Researcher: The target is a bacterial DUF2958 domain-containing protein, with the sequence: MMARYKERGYKMNLMTQELLAKFSKVGRQGNNPDPLVIAKFFNPCGRQTWLATEYDPQERMFFGYVSLFNTEHENEFGYFSLEDLLVLRIKPFGLAIERDLYFDPAPLSVVKKRETIY

The starting nanobody, numbered sequentially along its chain, is: QVQLVESGGGLVRPGGSLRLSCAASGSINDNTYLGWYRQAPGKQRELVARISSGGVIYYADSVKGRFTISRDNAKNAVYLQMNSLKPEDTAVYYCNALITGRIMEHYWGQGTQVTVSS

Co-folded model of the target and the binder:
């Protein structure tokens, strides 16, 4: 399986050393009612979005605001693993979850408005 | 609350094999990861392998290709098959249940010693 996507000329890395450094610098945000969103992961063929505010590199777990169907009742904070994002394949095309490469970190309230996430 | 009982540690020569077992009891749900951590003398505890209820697996780079994690959901058991053991694998191995949601909760076994020595 290694290098298969390199042969097609594309590969998406959900975690990079630069991104790790950003999460490490910000640290835990549990006492911030409007935490900084550092990264956005999303389904390129649907509405599922993961707005990560923290990452624990020892546990390989993100914490953030998760919007699967973008409804107020279902959108919520929670933990999600890097591995769960890495292995997701979106049927019927088998697409992977992507990281928004142009994402500008901002407080969650700003990101919700900018991305139309409730 | 989750109780974990692990077994299978011991002394083995380099190149040998061991199989660790862990039985989990208590409140296990779909948000529960089962896995193995290890701690060598003078080092921080590290995640070795983890498997989700849906079968999504992580391995530390140092053990990929040598260790295999598996899970029996009917028995709430997790196993670590350790092949091609090296002296640097010497550590106390801890079974772990990680329950995620709005909070992240770890449950730990008492640990089992694995010693790889000529």

Modeller: The structures of target and binder together are computed, so every binding outcome is a prediction and not a measurement.

Researcher: The first design combines Y33R in CDR1 with R50S in CDR2. Y33 rests on target S81 and hydrogen-bonds to D84. R50 forms salt bridges with target E59 and E83, plus a hydrogen bond to the E59 backbone. What happens?

Modeller: The pair is far inferior by the score, and the starting nanobody remains the incumbent, the best design so far. The complex cannot be modelled reliably, so there are no new contacts to read. Both substitutions remove polar links to acidic target residues, and either could be responsible.

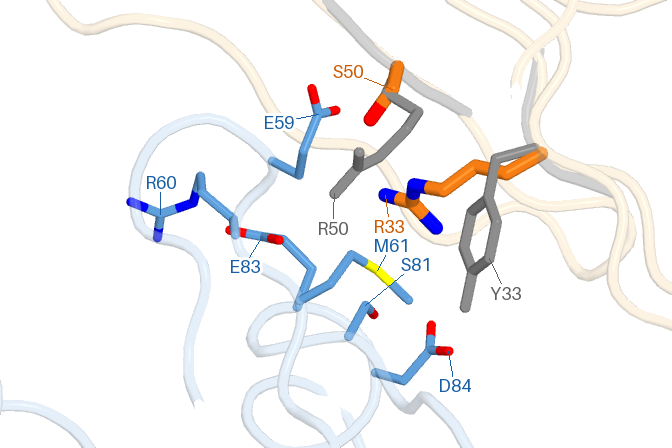
Y33R and R50S laid onto the earlier pose, with old side chains in gray, new ones in orange and target residues, including E59, S81, E83 and D84, in blue. In every panel, a dashed line is a polar contact in that particular model; only those that persist from model to model count as bonds in the text.

Researcher: What about R50Y alone, putting an aromatic ring where the arginine engages target E59 and E83?

Modeller: It is predicted to be severely damaging, and no dependable binding geometry emerges. Tyrosine can donate a hydrogen bond but has no positive charge to pair with glutamate, so losing the salt bridges is a likely cause.

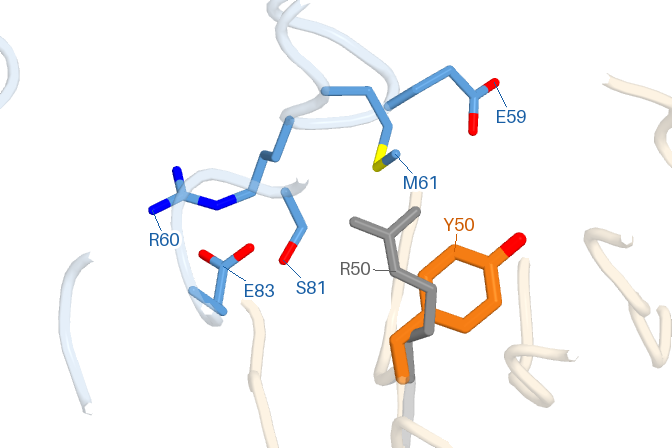
R50Y laid onto the earlier pose, with target E59, R60, M61, S81 and E83.

Researcher: Next come Y33W and, in CDR3, L98Y. Both enlarge the side chain, one beside target S81 and D84, the other where leucine lies against target M61.

Modeller: This design underperforms in silico, and its placement on the target is uncertain. Tryptophan lacks the hydroxyl that tyrosine can offer D84, and either larger residue might crowd the interface. The two effects cannot be separated here.

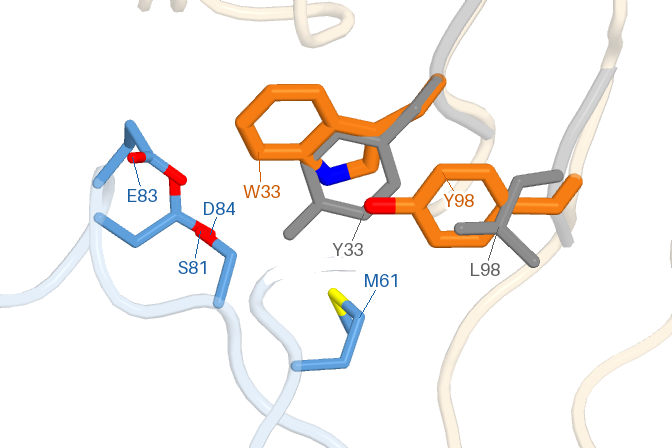
Y33W and L98Y laid onto the earlier pose, with target M61, S81, E83 and D84.

Researcher: I57 in CDR2 only grazes target E83. How does I57E fare?

Modeller: It is predicted to be tolerated, with no real gain, so it is not kept. The glutamate makes no lasting contact with the target, which may be why its charge costs nothing near an acidic surface. Elsewhere, binder Y37 stops packing against target E59, and binder L98 against M61, without an evident penalty.

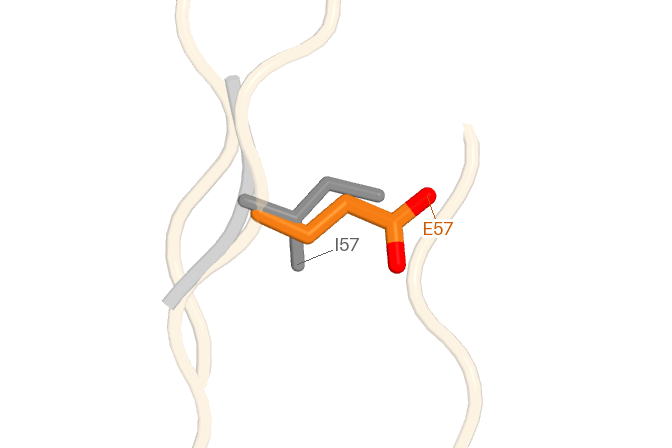
Close-up of I57E, with no target residue near enough to draw.

Researcher: Suppose Y33T shortens the residue that reaches target S81 and D84, while I103W enlarges a CDR3 residue that just brushes target Y79.

Modeller: Together they are predicted to be harmful, and the model settles on no trustworthy arrangement. Threonine has a hydroxyl but holds it much closer to the backbone, perhaps too far from D84. The bulky tryptophan could equally be disturbing CDR3.

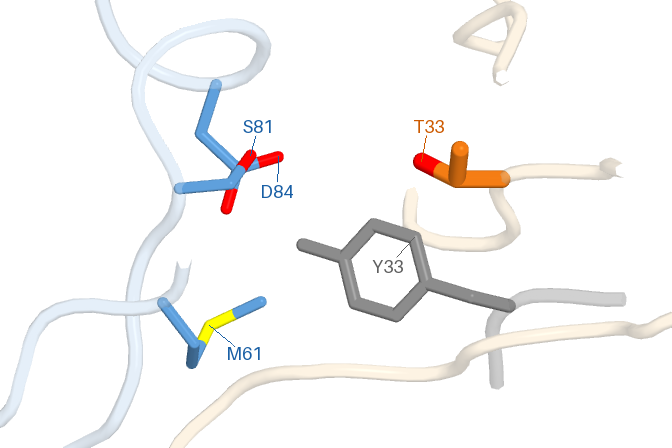
Close-up of Y33T, with target M61, S81 and D84.

Researcher: M104 in CDR3 lies against target M61 and Y79. What does M104R do?

Modeller: The score is about level, and the incumbent stays. The arginine keeps the contact with Y79, leaves M61, and packs against target D56, forming a salt bridge with it. Binder Y33 picks up M61, but binder R50 loses its salt bridge to target E59. The gains and losses may cancel, a reminder that a new ion pair need not improve the whole interface.

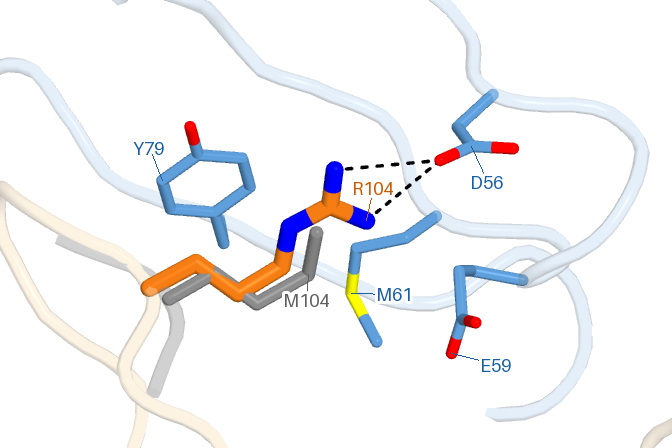
Close-up of M104R, with target D56, E59, M61 and Y79.

Researcher: Y58 in CDR2 rests against target R60 and E83. And if it becomes glutamate, Y58E?

Modeller: That design is inferior by the score and has no reliable docked position. Glutamate could in principle pair with R60, but it also brings negative charge toward E83 and gives up the ring's nonpolar surface. Either cost could outweigh the attraction.

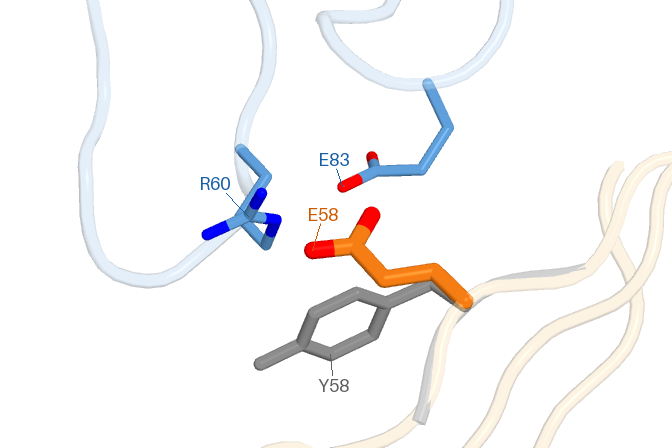
Y58E laid onto the earlier pose, with target R60 and E83.

Researcher: L98A trims the leucine that touches target M61 down to a methyl group. What is the prediction?

Modeller: It is predicted to be harmless, though no improvement, and is not carried forward. Alanine has no consistent target contact, while binder Y33 now meets M61. Three other links disappear: binder R45's backbone hydrogen bond to target Q58, binder R50's salt bridge to target E59, and the backbone hydrogen bond between binder G101 and target Y79. The leucine seems dispensable, but the contacts do not explain why those losses cost so little.

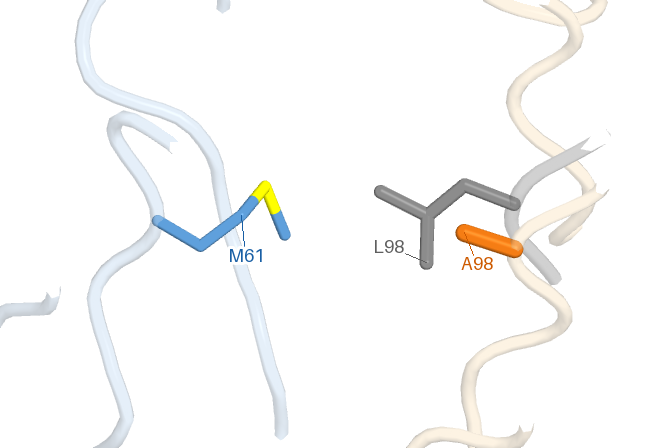
Close-up of L98A, with target M61.

Researcher: Now take Y33R by itself. The tyrosine sits on target S81 and hydrogen-bonds to D84, and this time binder R50 is intact.

Modeller: It underperforms in silico, though less severely than when paired with R50S, which suggests that the serine adds damage of its own. The binding geometry is again unresolved. Arginine might seem a natural partner for aspartate, but its flexible chain probably cannot reproduce the way a rigid ring packs and positions a hydroxyl.

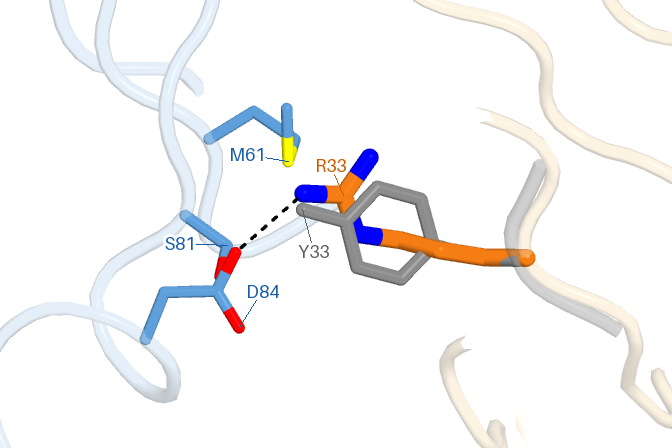
Close-up of Y33R, with target M61, S81 and D84.

Researcher: I103T puts a smaller, polar residue at the position that brushes target Y79. How does it compare?

Modeller: It outperforms the starting nanobody in silico and becomes the incumbent. The threonine is just as marginal a contact for Y79, and binder T100 actually stops packing against that ring, so the contacts do not account for the gain. One possibility is that a polar group suits a position so little covered by the target.

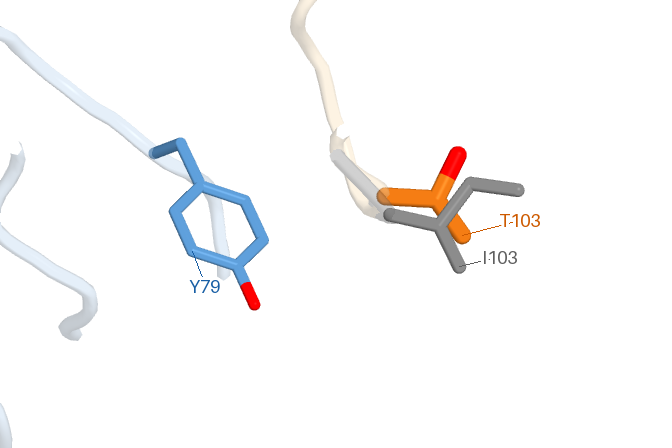
Close-up of I103T, with target Y79.

Researcher: On that background, Y58K places a positive charge where the tyrosine meets target R60 and E83.

Modeller: This is predicted to be very harmful, and no credible complex results. Lysine could attract E83 but would be repelled by R60. Since both charges fare poorly here, the position probably serves as a packing surface for the two target side chains.

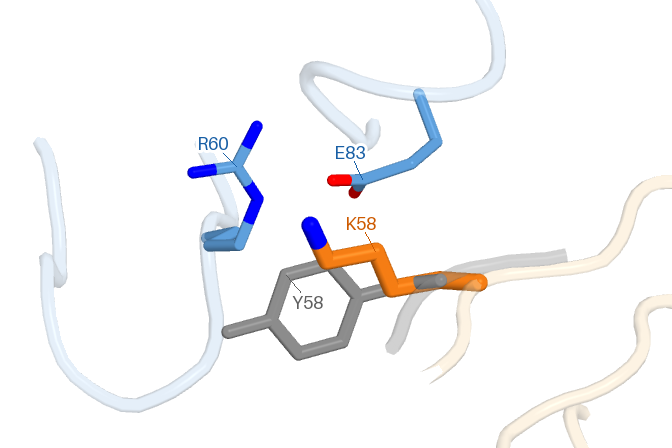
Close-up of Y58K, with target R60 and E83.

Researcher: And Y58I, which replaces the same ring against target R60 and E83 with a branched hydrocarbon?

Modeller: It neither outperforms nor underperforms, so the incumbent keeps its tyrosine. Isoleucine packs against both R60 and E83, although binder Y37 loses its packing against target E59. Apparently an aromatic ring is optional, and an uncharged side chain that can lie along the carbon portions of those residues is enough.

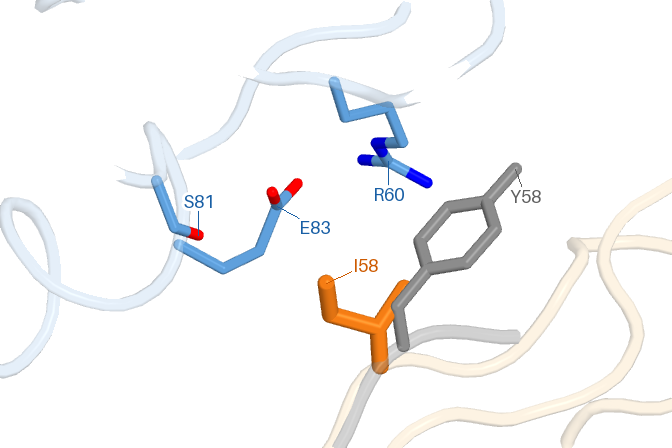
Close-up of Y58I, with target R60, S81 and E83.

Researcher: In the incumbent, Y33 both hydrogen-bonds to target D84 and packs against it. What follows from Y33L?

Modeller: The design is inferior by a wide margin, with no well-defined position on the target. Leucine is hydrophobic but shorter, and cannot hydrogen-bond through its side chain. Taken with the arginine result, this suggests that the site needs the tyrosine's shape and polar tip together.

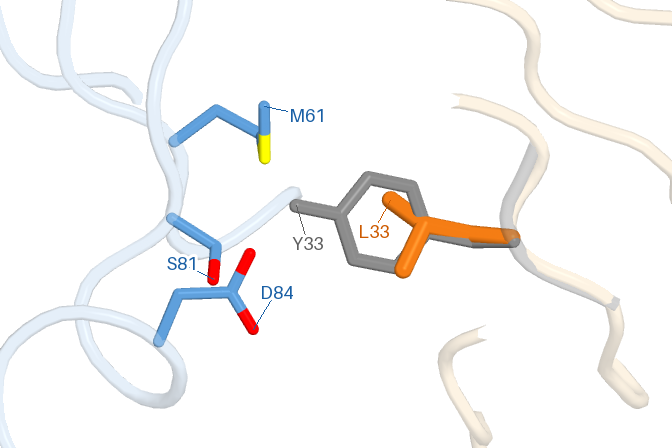
Y33L laid onto the earlier pose, with target M61, S81 and D84.

Researcher: R50 now holds target E59 through a salt bridge and a hydrogen bond to its backbone. R50Q substitutes a neutral amide.

Modeller: The substitution is predicted to be highly damaging, and the model cannot place the nanobody with confidence. Glutamine can donate hydrogen bonds, but it is shorter and uncharged. Polarity alone seems insufficient to engage both the carboxylate and the backbone of E59.

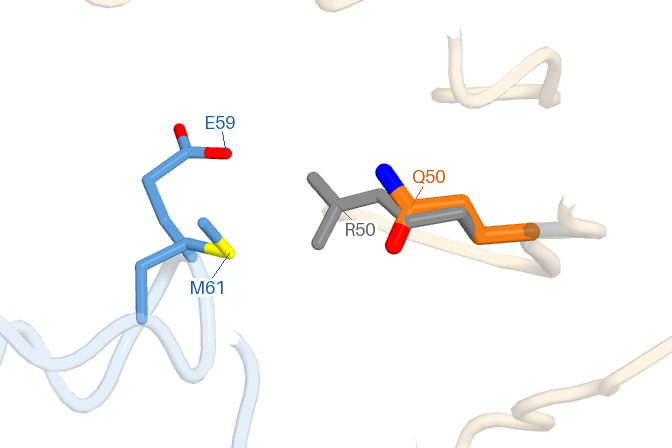
R50Q laid onto the earlier pose, with target E59 and M61.

Researcher: T100 in CDR3 is in contact with target M61. What about T100I?

Modeller: It is predicted to be advantageous and joins I103T in the new incumbent. Isoleucine packs against both M61 and Y79, restoring a contact that position 100 has in the starting design, and binder Y33 also reaches M61. It keeps threonine's branching while replacing the hydroxyl with hydrocarbon, which probably suits this methionine and aromatic ring on the target's strands.

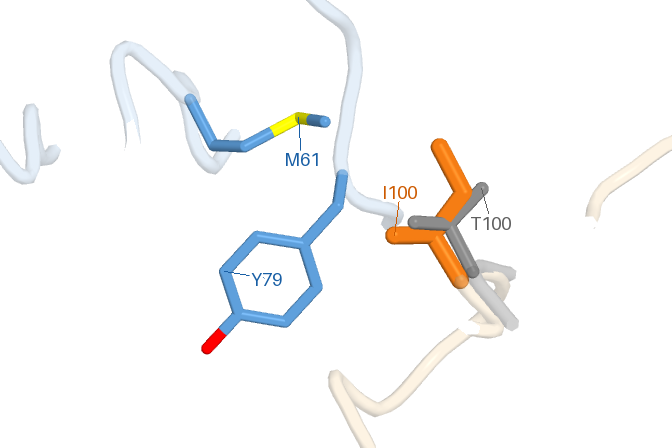
Close-up of T100I, with target M61 and Y79.

Researcher: V56 in CDR2 leans on E83 and V87 in a target helix. V56I adds one carbon.

Modeller: That one underperforms in silico, so valine stays. The isoleucine retains both contacts and adds target D84, while binder Y33 no longer packs against target S81. The extra bulk may intrude where Y33 meets D84 and shift that tyrosine. Touching more of the target does not guarantee a better fit.

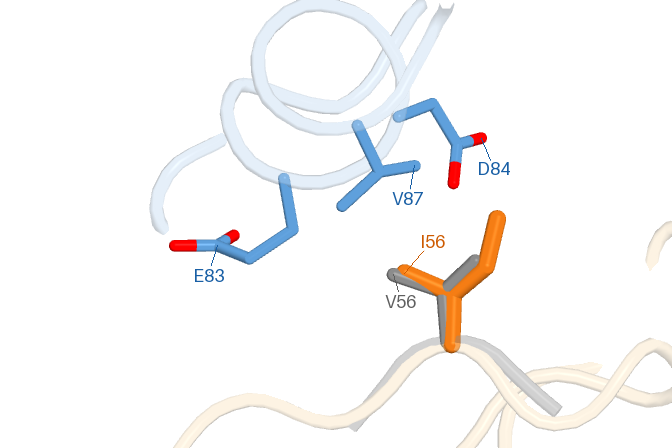
Close-up of V56I, with target E83, D84 and V87.

Researcher: Consider G54A in CDR2 together with I99T in CDR3. Neither original residue makes a stable contact with the target.

Modeller: The pair is superior by the score, and both substitutions enter the incumbent. Neither new residue makes a stable contact either, so the interface offers no direct explanation. Alanine might restrict the flexibility of CDR2, or threonine might suit its surroundings in CDR3 better, but neither can be credited individually.

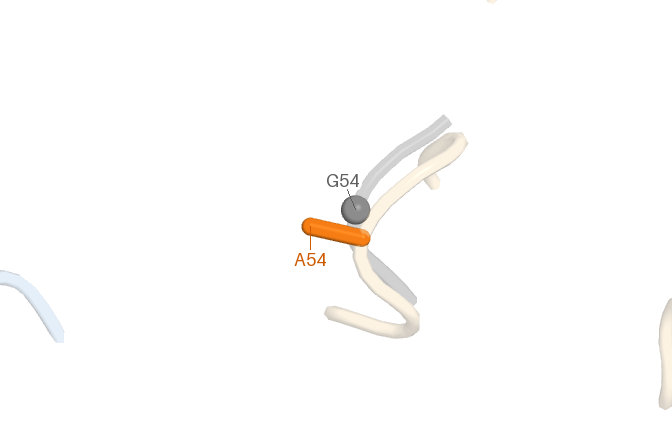
Close-up of G54A, with no target residue near enough to draw.

Researcher: R50G removes the side chain that bonds to the carboxylate and backbone of target E59. How does that fare?

Modeller: It is predicted to be strongly harmful, leaves the binding geometry undetermined, and is discarded. Glycine can supply neither interaction and may also loosen the binder's backbone. As with tyrosine and glutamine, the simplest inference is that this site depends on arginine's charge and reach.

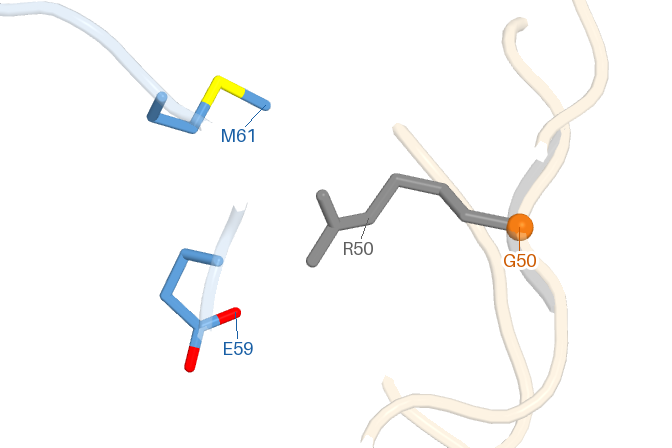
R50G laid onto the earlier pose, with target E59 and M61.

Researcher: Which design is best overall?

Modeller: The one carrying G54A, I99T, T100I and I103T. It is far superior to the starting nanobody by the score, and its interface is predicted with confidence. Its sequence is: QVQLVESGGGLVRPGGSLRLSCAASGSINDNTYLGWYRQAPGKQRELVARISSAGVIYYADSVKGRFTISRDNAKNAVYLQMNSLKPEDTAVYYCNALTIGRTMEHYWGQGTQVTVSS

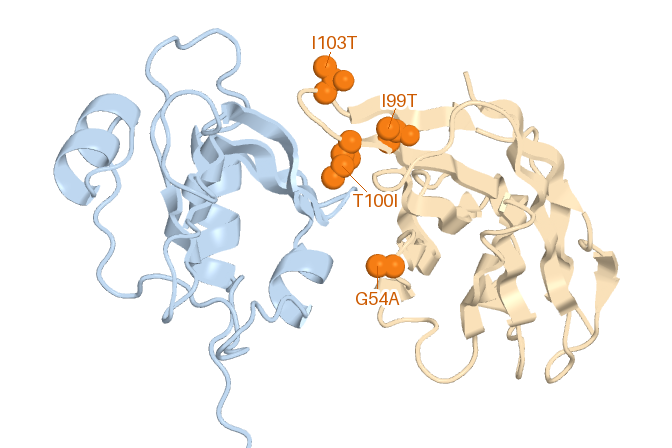
The whole final complex, with the target in pale blue, the binder in pale orange and the side chains that differ from the start as orange spheres.

Researcher: What does this target want from a binder?

Modeller: The predictions favor two polar anchors on acidic residues. One is arginine at binder position 50, bonded to the side chain and backbone of target E59. The other is tyrosine at 33, hydrogen-bonded to target D84 and packed against M61, S81 and D84. Binder Y37 and H106 also hydrogen-bond to E59, and binder G101 pairs backbone to backbone with target Y79, though these positions are untested.

Around the anchors, they favor well-fitted nonpolar surface: isoleucine at 100 on target M61 and Y79, valine at 56 on E83 and V87, and tyrosine or isoleucine at 58 on R60 and E83. Methionine at 104 also covers M61 and Y79, with arginine a tolerated alternative. Away from the main contacts, they favor threonine at 103 and the combination of alanine at 54 with threonine at 99, for reasons that remain unclear.

They argue against replacing R50 or Y33, putting either charge at 58, or adding bulk at 56.